# Side-chain changes in a minibinder for a Pseudomonas helix-turn-helix protein

The target, a helix-turn-helix protein from Pseudomonas or one domain of it: MSLRNALASALQLLRTERGLSQQDLGGKITSQHINLAENGKTSLTTDSLDEICRSLQVHPVAFLALMYAAHEQTSAADVLATAQADLNAMALLNSAINAAPEKKPHPRVAKAAQVTTAVQALKGAGHSRVEIAKVLGLSEPTVRRHWNRPQP

The starting binder, 72 residues long: HRLTEREKEIARSLLAEGWARNFRKLVEESEEEARREGFSVREYMRLRTRRAREAYAEYQRLAEILERMMSQ

Predicted complex (target, then binder):
Amino acid sequence: MSLRNALASALQLLRTERGLSQQDLGGKITSQHINLAENGKTSLTTDSLDEICRSLQVHPVAFLALMYAAHEQTSAADVLATAQADLNAMALLNSAINAAPEKKPHPRVAKAAQVTTAVQALKGAGHSRVEIAKVLGLSEPTVRRHWNRPQP
Amino acid sequence: HRLTEREKEIARSLLAEGWARNFRKLVEESEEEARREGFSVREYMRLRTRRAREAYAEYQRLAEILERMMSQ
């Protein structure tokens, strides 16, 4: 199913489930535009989607889950599980956007200097090149190059 | 031989960056496999979800190991 037809299906399903007419959804977005969207003739902006979801009393993510479920020929539960897994895999599920581990006013000058700093610090703490490569996500040859560098 | 807080922050950032590279690679590999095998969208999303969960579990394990290494 095309994404526009999936949007049309999700919109019609939720509107009908709420017992609303296309005119009842009207606001800044016109009933004519809603009718075109339900016929697969147009898409919605994010602002229009937000307005419509307020009128439907449904979370926009729930609307999108139904839309992508129709598009992908699967359930909304599968879509939500996949989205949650993606966020979890990026460590974003339980954190705010600003959850950076360090905040500095100036940009870091050299990536290689940072690698040398971490490798040399873990070397000084008594860890092997194999252990250091594993936890830093670096190849052993890369660790070896930084292991042998003079410390600043 | 104790790491400074700055050194710890750098090590954590490198681990996180390595994980981000692994995630991008796993998405690329999953797309290539789905194309090669003729997976439906549903089959592709199931493969990608399973691989993402496995990769995140490995990242968490490595993060725990790194914290122990930095605490002695």
């Amino acid at each position: 199913m095309s994404l526009r037809n999936a949007l049309a299906s999700a919109l019609q399903l939720l509107r009908t489930e709420r017992g609303l007419s296309q005119q009842d959804l009207g606001g800044k977005i016109t009933s004519q535009h809603i009718n075109l969207a339900e016929n697969g003739k147009t898409s919605l902006t994010t602002d229009s989607l937000d307005e419509i979801c307020r009128s439907l009393q449904v979370h926009p993510v729930a609307f999108l889950a139904l839309m992508y479920a129709a598009h992908e020929q699967t359930s909304a539960a599968d879509v939500l599980a996949t989205a949650q897994a993606d966020l979890n895999a990026m460590a974003l599920l339980n954190s705010a956007i600003n959850a950076a581990p360090e905040k500095k006013p100036h940009p870091r000058v050299a990536k290689a200097a940072q690698v040398t700093t971490a490798v040399q610090a873990l070397k000084g703490a008594g860890h092997s090149r194999v252990e250091i490569a594993k936890v830093l996500g670096l190849s052993e040859p890369t660790v070896r190059r930084h292991w042998n560098r003079p410390q600043p | 031989h104790r790491l400074t807080e700055r050194e710890k922050e750098i090590a954590r950032s490198l681990l996180a960056e390595g994980w981000a590279r692994n995630f991008r690679k796993l998405v690329e590999e999953s797309e290539e496999e789905a194309r090669r095998e003729g997976f439906s969208v549903r089959e592709y999303m199931r493969l990608r979800t399973r691989r993402a969960r496995e990769a995140y579990a490995e990242y968490q394990r490595l993060a725990e190991i790194l914290e122990r290494m930095m605490s002695q």

All structures and outcomes here are computed predictions, not assay measurements.

The site has two parts. Target residues from Lys111 to Gly137 meet the binder's opening loop, much of helix 1 and the end of helix 2. Target residues from Glu72 to Ala89 meet a later turn of helix 1 and the earlier part of helix 2. Each variant is made from the best design so far, called the parent, and compared with it.

Variant 1. W19I replaces a helix 1 tryptophan that only grazes target Ala89. The predicted interaction keeps about the strength of the parent's. Ile19 finds no steady partner, and binder Thr49 loses its hydrogen bond to target Thr82. The large ring seems to contribute little. The change is not kept.

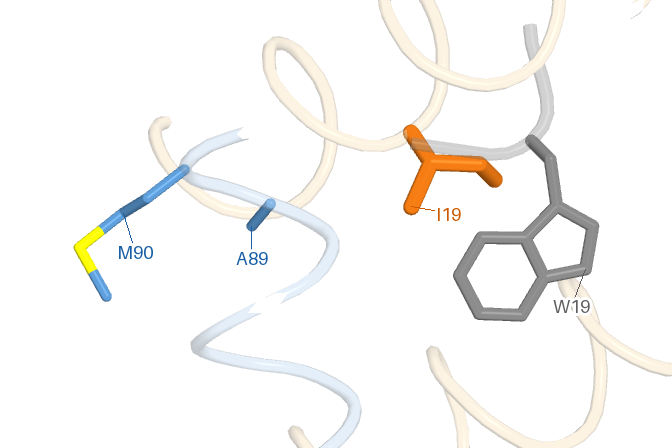
W19I near target Ala89 and Met90, with the old side chain gray, the new one orange and target residues blue. Throughout, dashed lines are the polar contacts of just the one model drawn; only those that persist from model to model count as bonds in the text.

Variant 2. E7I changes a helix 1 glutamate that rests against target Ala121. Following the change, predicted binding is reduced, and the binder cannot be placed with confidence. A hydrophobic residue might seem a natural neighbor for alanine, but glutamate may suit a partly exposed position better. The parent stays.

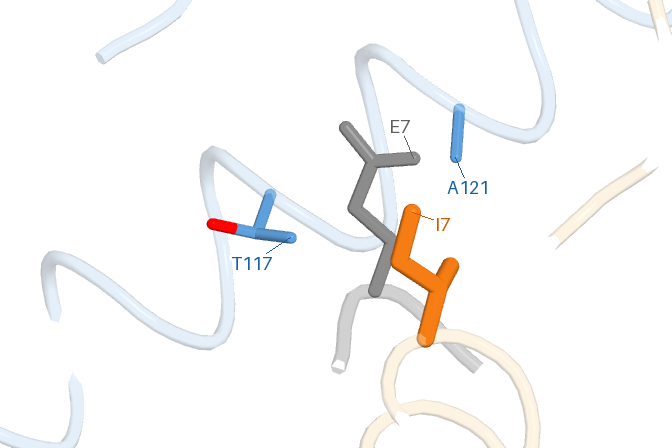
E7I beside target Thr117 and Ala121.

Variant 3. R61V removes a helix 2 arginine lying near another positive charge, target Lys134. With valine there, binding is expected to weaken, and no reliable pose emerges. Relieving repulsion should help, so the contacts do not explain this result; valine's low helix propensity may play a part. Arg61 is retained.

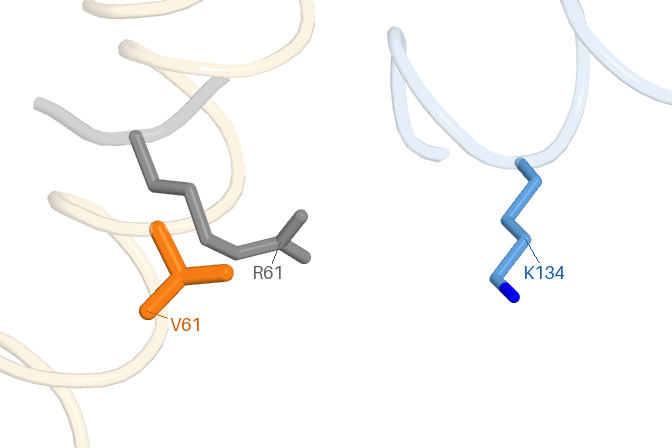
R61V beside target Lys134.

Variant 4. M69H alters a methionine near the end of helix 2 that lies against target His127, Glu131 and Val135, with a backbone hydrogen bond to His127. This binder is predicted to fall far short of the parent, and its placement is uncertain. A rigid, polar ring probably cannot pack as flexible methionine does. The change is dropped.

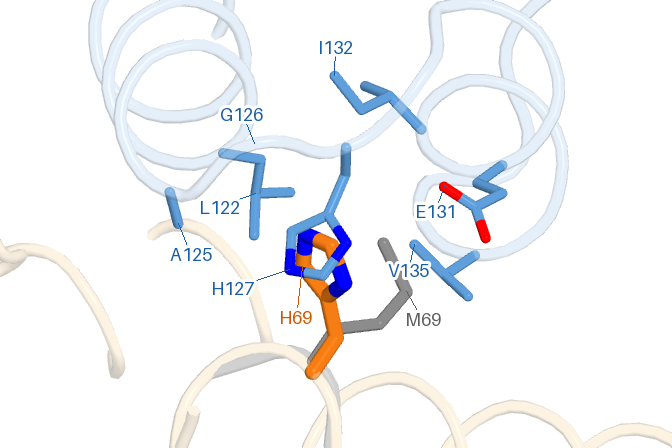
M69H overlaid on the parent's pose, among target residues including His127, Glu131 and Val135.

Variant 5. V41R replaces a helix 2 valine that touches target Glu72. In the prediction, the change appears to boost binding. Arg41 lies against the same glutamate, so the likely benefit is a positive charge beside a negative one, which valine cannot supply. This variant becomes the parent.

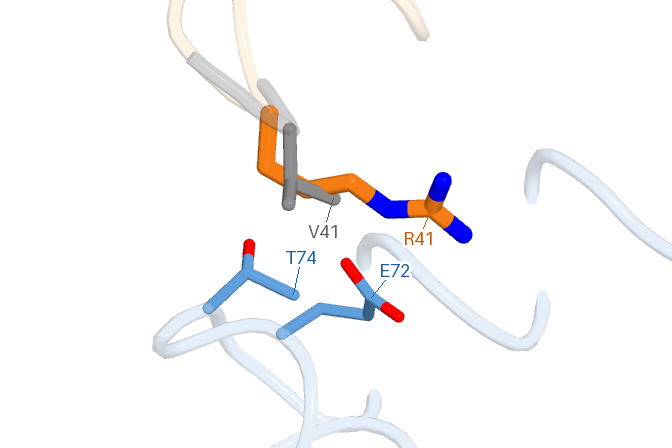
V41R near target Glu72 and Thr74, with the old binder overlaid on the new pose.

Variant 6. R41L and L62E come together in helix 2, where Arg41 contacts target Glu72 and Leu62 contacts target Lys134. Modelled engagement is reduced relative to the parent. Leu41 only brushes Glu72, and Glu62 scarcely reaches target Lys134 and Val135. Binder Trp19 and Phe23 also lose contact with target Ala89 and Asp86, respectively. Lost charge pairing at 41 or lost hydrophobic packing at 62 could be responsible, and neither change is kept.

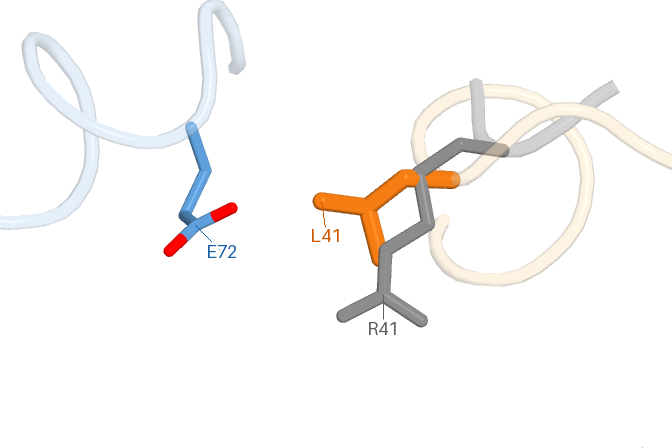
R41L beside target Glu72, with the old binder overlaid on the new pose.

Variant 7. E7M returns to the binder glutamate next to target Ala121. The predicted interaction loses a great deal of strength, with no dependable pose. Methionine fits helices well, so isoleucine's branching cannot explain both results here. The shared loss of charge or polarity is a likelier cause, though the contacts show no charged partner on the target. Glu7 stays.

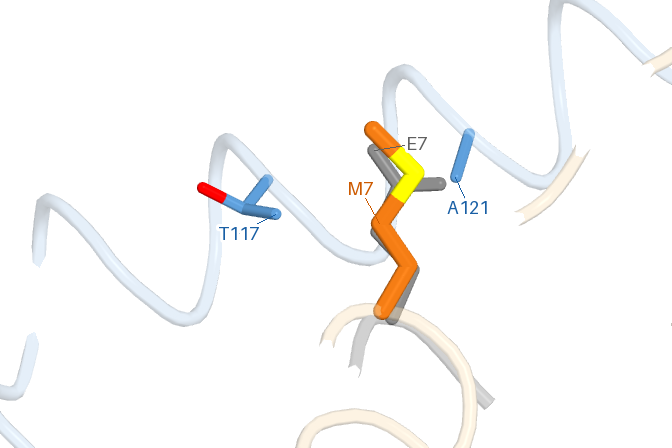
E7M beside target Thr117 and Ala121.

Variant 8. R42Y changes a helix 2 arginine in marginal contact with target Thr74. Afterward, computed binding is essentially unaltered. Tyr42 settles against target Thr74 and Asp78, while binder Trp19, Phe23 and Arg48 lose their respective packing with target Ala89, Asp86 and Thr82. Gains and losses may cancel, and the parent stands.

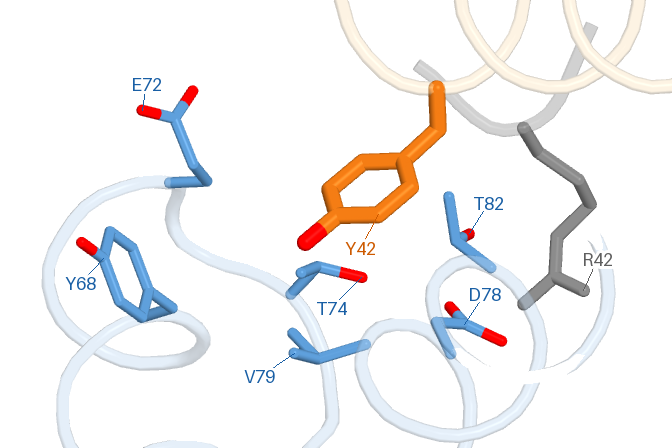
R42Y among target residues including Glu72, Thr74 and Asp78.

Variant 9. R42Q puts glutamine in place of that same arginine near target Thr74. With this change, binding is expected to be maintained. Gln42 holds no lasting contact, and binder Trp19 loses its contact with target Ala89. Position 42 thus seems tolerant, with no evident need for a charge. The parent is unchanged.

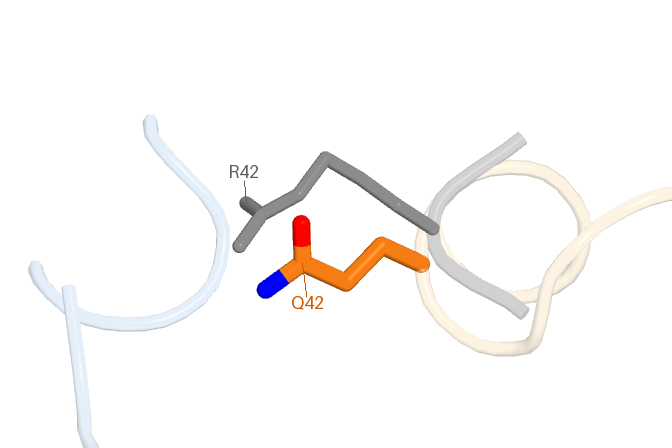
R42Q with the old binder overlaid on the new pose and no target residue near enough to draw.

Variant 10. M69Y replaces the binder methionine that, in this parent, nestles among target His127, Glu131, Ile132 and Val135. The variant greatly underperforms the parent in the prediction and has no trustworthy pose. Histidine and tyrosine both fare badly, suggesting that this spot suits a slender nonpolar chain better than a polar ring. Met69 remains.

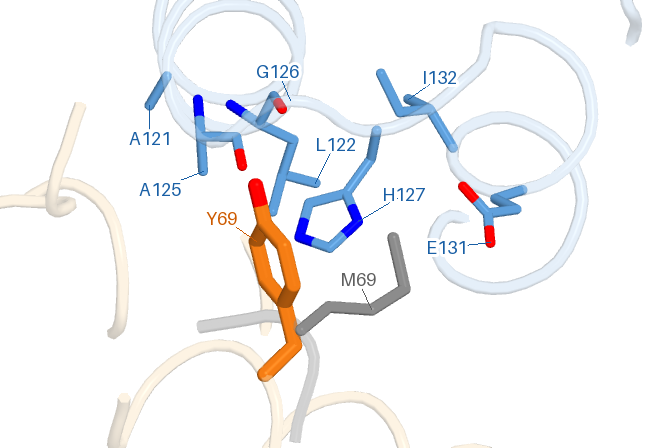
M69Y overlaid on the parent's pose, near target residues including His127, Glu131 and Ile132.

Variant 11. L66V shortens a helix 2 leucine that contacts target Leu122 and Val135. The change appears to compromise predicted binding severely, leaving the binder's position unresolved. Valine is also hydrophobic, but it probably reaches less far into this patch and supports the helix less well. It is not carried forward.

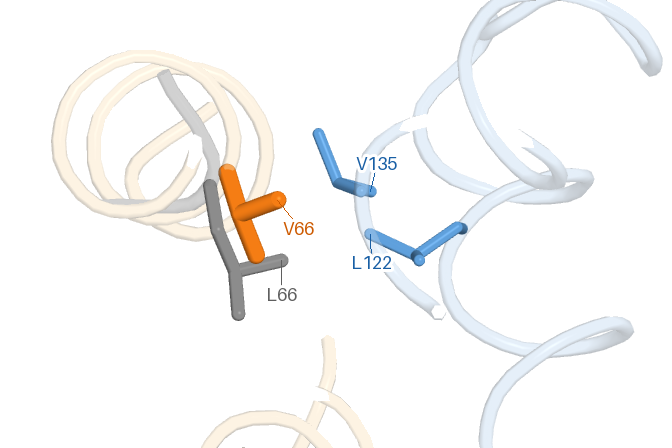
L66V overlaid on the parent's pose, beside target Leu122 and Val135.

Variant 12. L3R changes a leucine in the binder's opening loop that covers target Ala121 and Leu122. Modelled engagement falls far below the parent's, and no convincing complex forms. A charged group is probably a poor match for this nonpolar surface, which binder Leu66 also touches. Leu3 is kept.

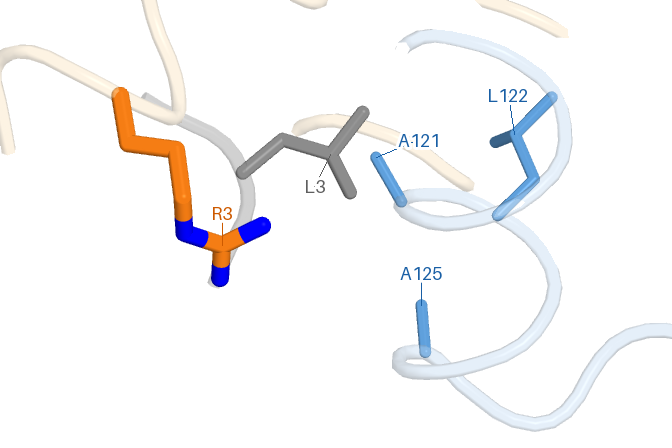
L3R overlaid on the parent's pose, near target Ala121, Leu122 and Ala125.

Variant 13. I10N replaces a helix 1 isoleucine lying against target Gln114 and Thr117. The predicted interaction loses strength, and the pose becomes uncertain. Even polar target residues offer carbon atoms to pack against, and asparagine, being polar and a weaker helix former, likely uses that surface poorly. The parent stays.

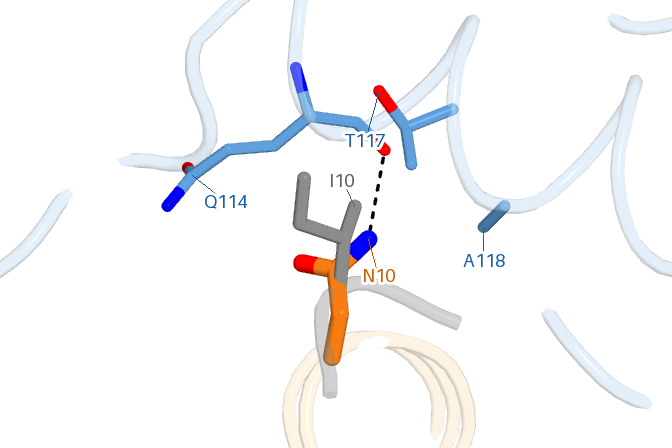
I10N near target Gln114, Thr117 and Ala118.

Variant 14. W19A and R24F both fall in helix 1, where Trp19 rests on target Ala89 and Arg24 has no steady target partner. Following the pair, predicted binding is enhanced. Ala19 makes no lasting contact, while Phe24 meets target Met90. Aromatic rings pack well against methionine, which offers a plausible reason, but neither change is tested alone. Both pass into the new parent.

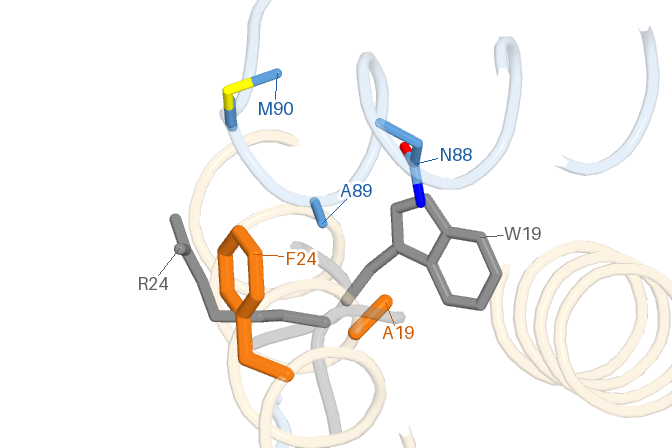
W19A and R24F near target Asn88, Ala89 and Met90.

Variant 15. T49P replaces a helix 2 threonine that hydrogen bonds to target Thr82. With proline in place, binding is expected to hold about level. Pro49 still lies against Thr82, while binder Arg42 loses a hydrogen bond to the backbone of target Gln73. Neither hydrogen bond seems essential, although such tolerance of proline is unusual within a helix. The change is not kept.

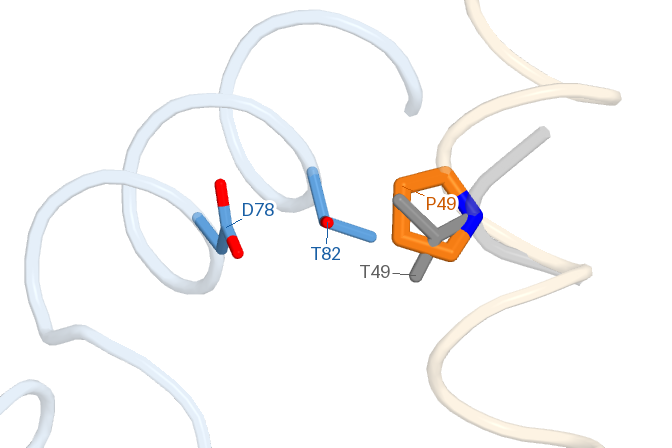
T49P near target Asp78 and Thr82.

Variant 16. R48Y changes the helix 2 arginine that forms a salt bridge with target Asp86. The binder bearing it is predicted to underperform the parent. Tyr48 hydrogen bonds to Asp86 and touches target Thr82 and Ala85, but binder Phe24 loses its contact with target Met90. The new contacts apparently cannot make up for the lost charge pair and packing. Arg48 stays.

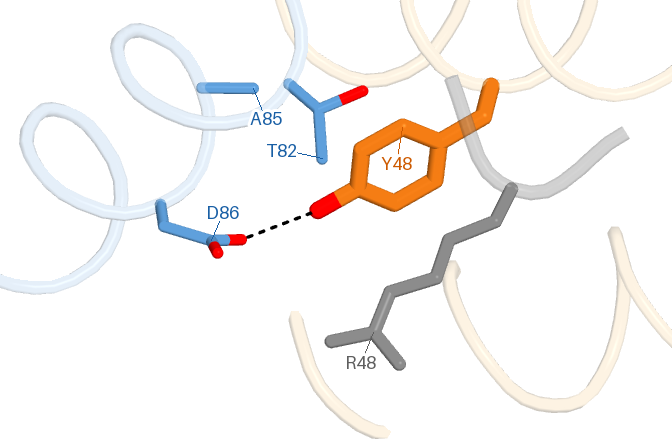
R48Y beside target Thr82, Ala85 and Asp86.

Variant 17. L14M alters a helix 1 leucine seated against target Val115 and Leu136. In the prediction, the change appears neutral. Met14 keeps those partners and adds target Ala110 and Leu138. Meanwhile, binder Glu17 trades its salt bridge with target Lys111 for contact with target Val109 and a hydrogen bond to the Ala110 backbone. Either hydrophobic side chain seems to serve, and the parent keeps leucine.

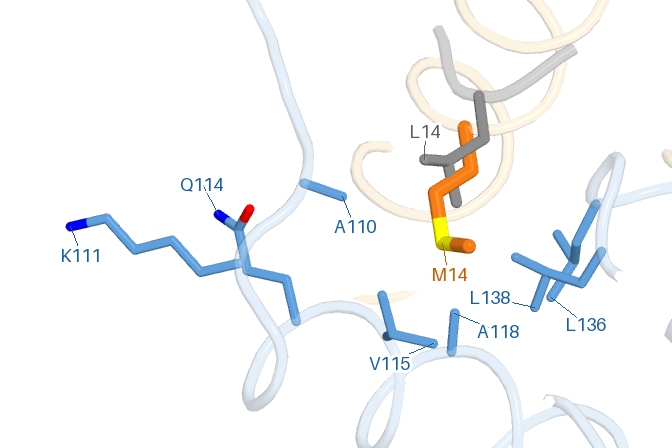
L14M among target residues including Ala110, Val115, Leu136 and Leu138.

Variant 18. A20R lengthens a helix 1 alanine that only just reaches target Ala89 and Met90. Modelled engagement improves greatly relative to the parent. Arg20 lies along target Met90 and Leu92 and hydrogen bonds to the Met90 backbone. Its long stem probably fills space that alanine leaves open, while its tip suits the free carbonyl groups typical of a helix end. This variant becomes the parent.

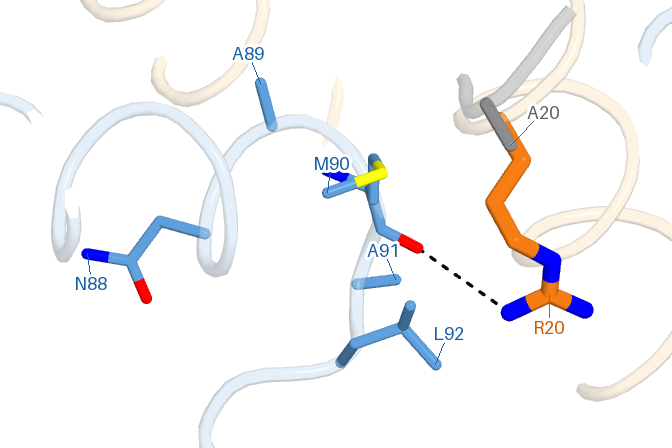
A20R beside target residues Asn88 through Leu92.

Variant 19. L3E and R20E place glutamates at two binder positions: Leu3, which covers target Ala121 and Leu122, and Arg20, which engages target Met90 and Leu92. Following these changes, predicted binding is sharply reduced, with no reliable pose. Glutamate would bring charge to a nonpolar patch at 3 and could not donate arginine's hydrogen bond at 20. Their effects cannot be separated, and both are dropped.

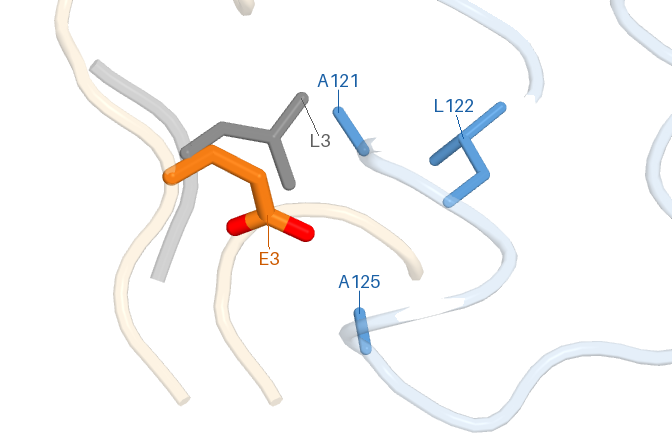
L3E near target Ala121, Leu122 and Ala125.

The best design overall is variant 18, which carries W19A, A20R, R24F and V41R. Its interface is modelled with confidence, and it is predicted to bind far better than the starting design.

Its sequence: HRLTEREKEIARSLLAEGARRNFFKLVEESEEEARREGFSRREYMRLRTRRAREAYAEYQRLAEILERMMSQ

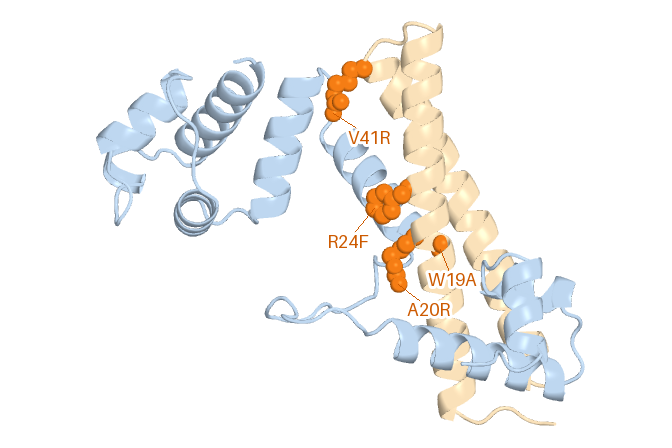
The whole final complex, with the target pale blue, the binder pale orange and side chains that differ from the start as orange spheres.

On the part of the target around Ala121, Leu122 and Val135, the predictions favor hydrophobic side chains of particular shapes: leucine at binder positions 3 and 66, and methionine at 69. Along the adjoining surface, they favor isoleucine over asparagine at 10 and accept leucine or methionine at 14. Binder Glu7 and Arg61 also fare better than the hydrophobic replacements tried, for reasons the contacts leave unclear.

On the other part of the site, the predictions favor well-placed arginines. Binder Arg20 reaches the backbone of target Met90, and in the final model Arg41 and Arg48 form salt bridges with target Glu72 and Asp86, respectively. Binder Phe24, also against Met90, is favored in combination with Ala19. Positions 42 and 49 tolerate the changes tried without gaining from them.

The predictions argue against a charge at binder position 3, a shorter side chain at 66, a polar ring at 69, and trading the salt bridge at 48 for tyrosine's broader contact. Overall, they favor a binder that fits the target's nonpolar patch closely and offers arginines to its acidic side chains and the backbone at Met90.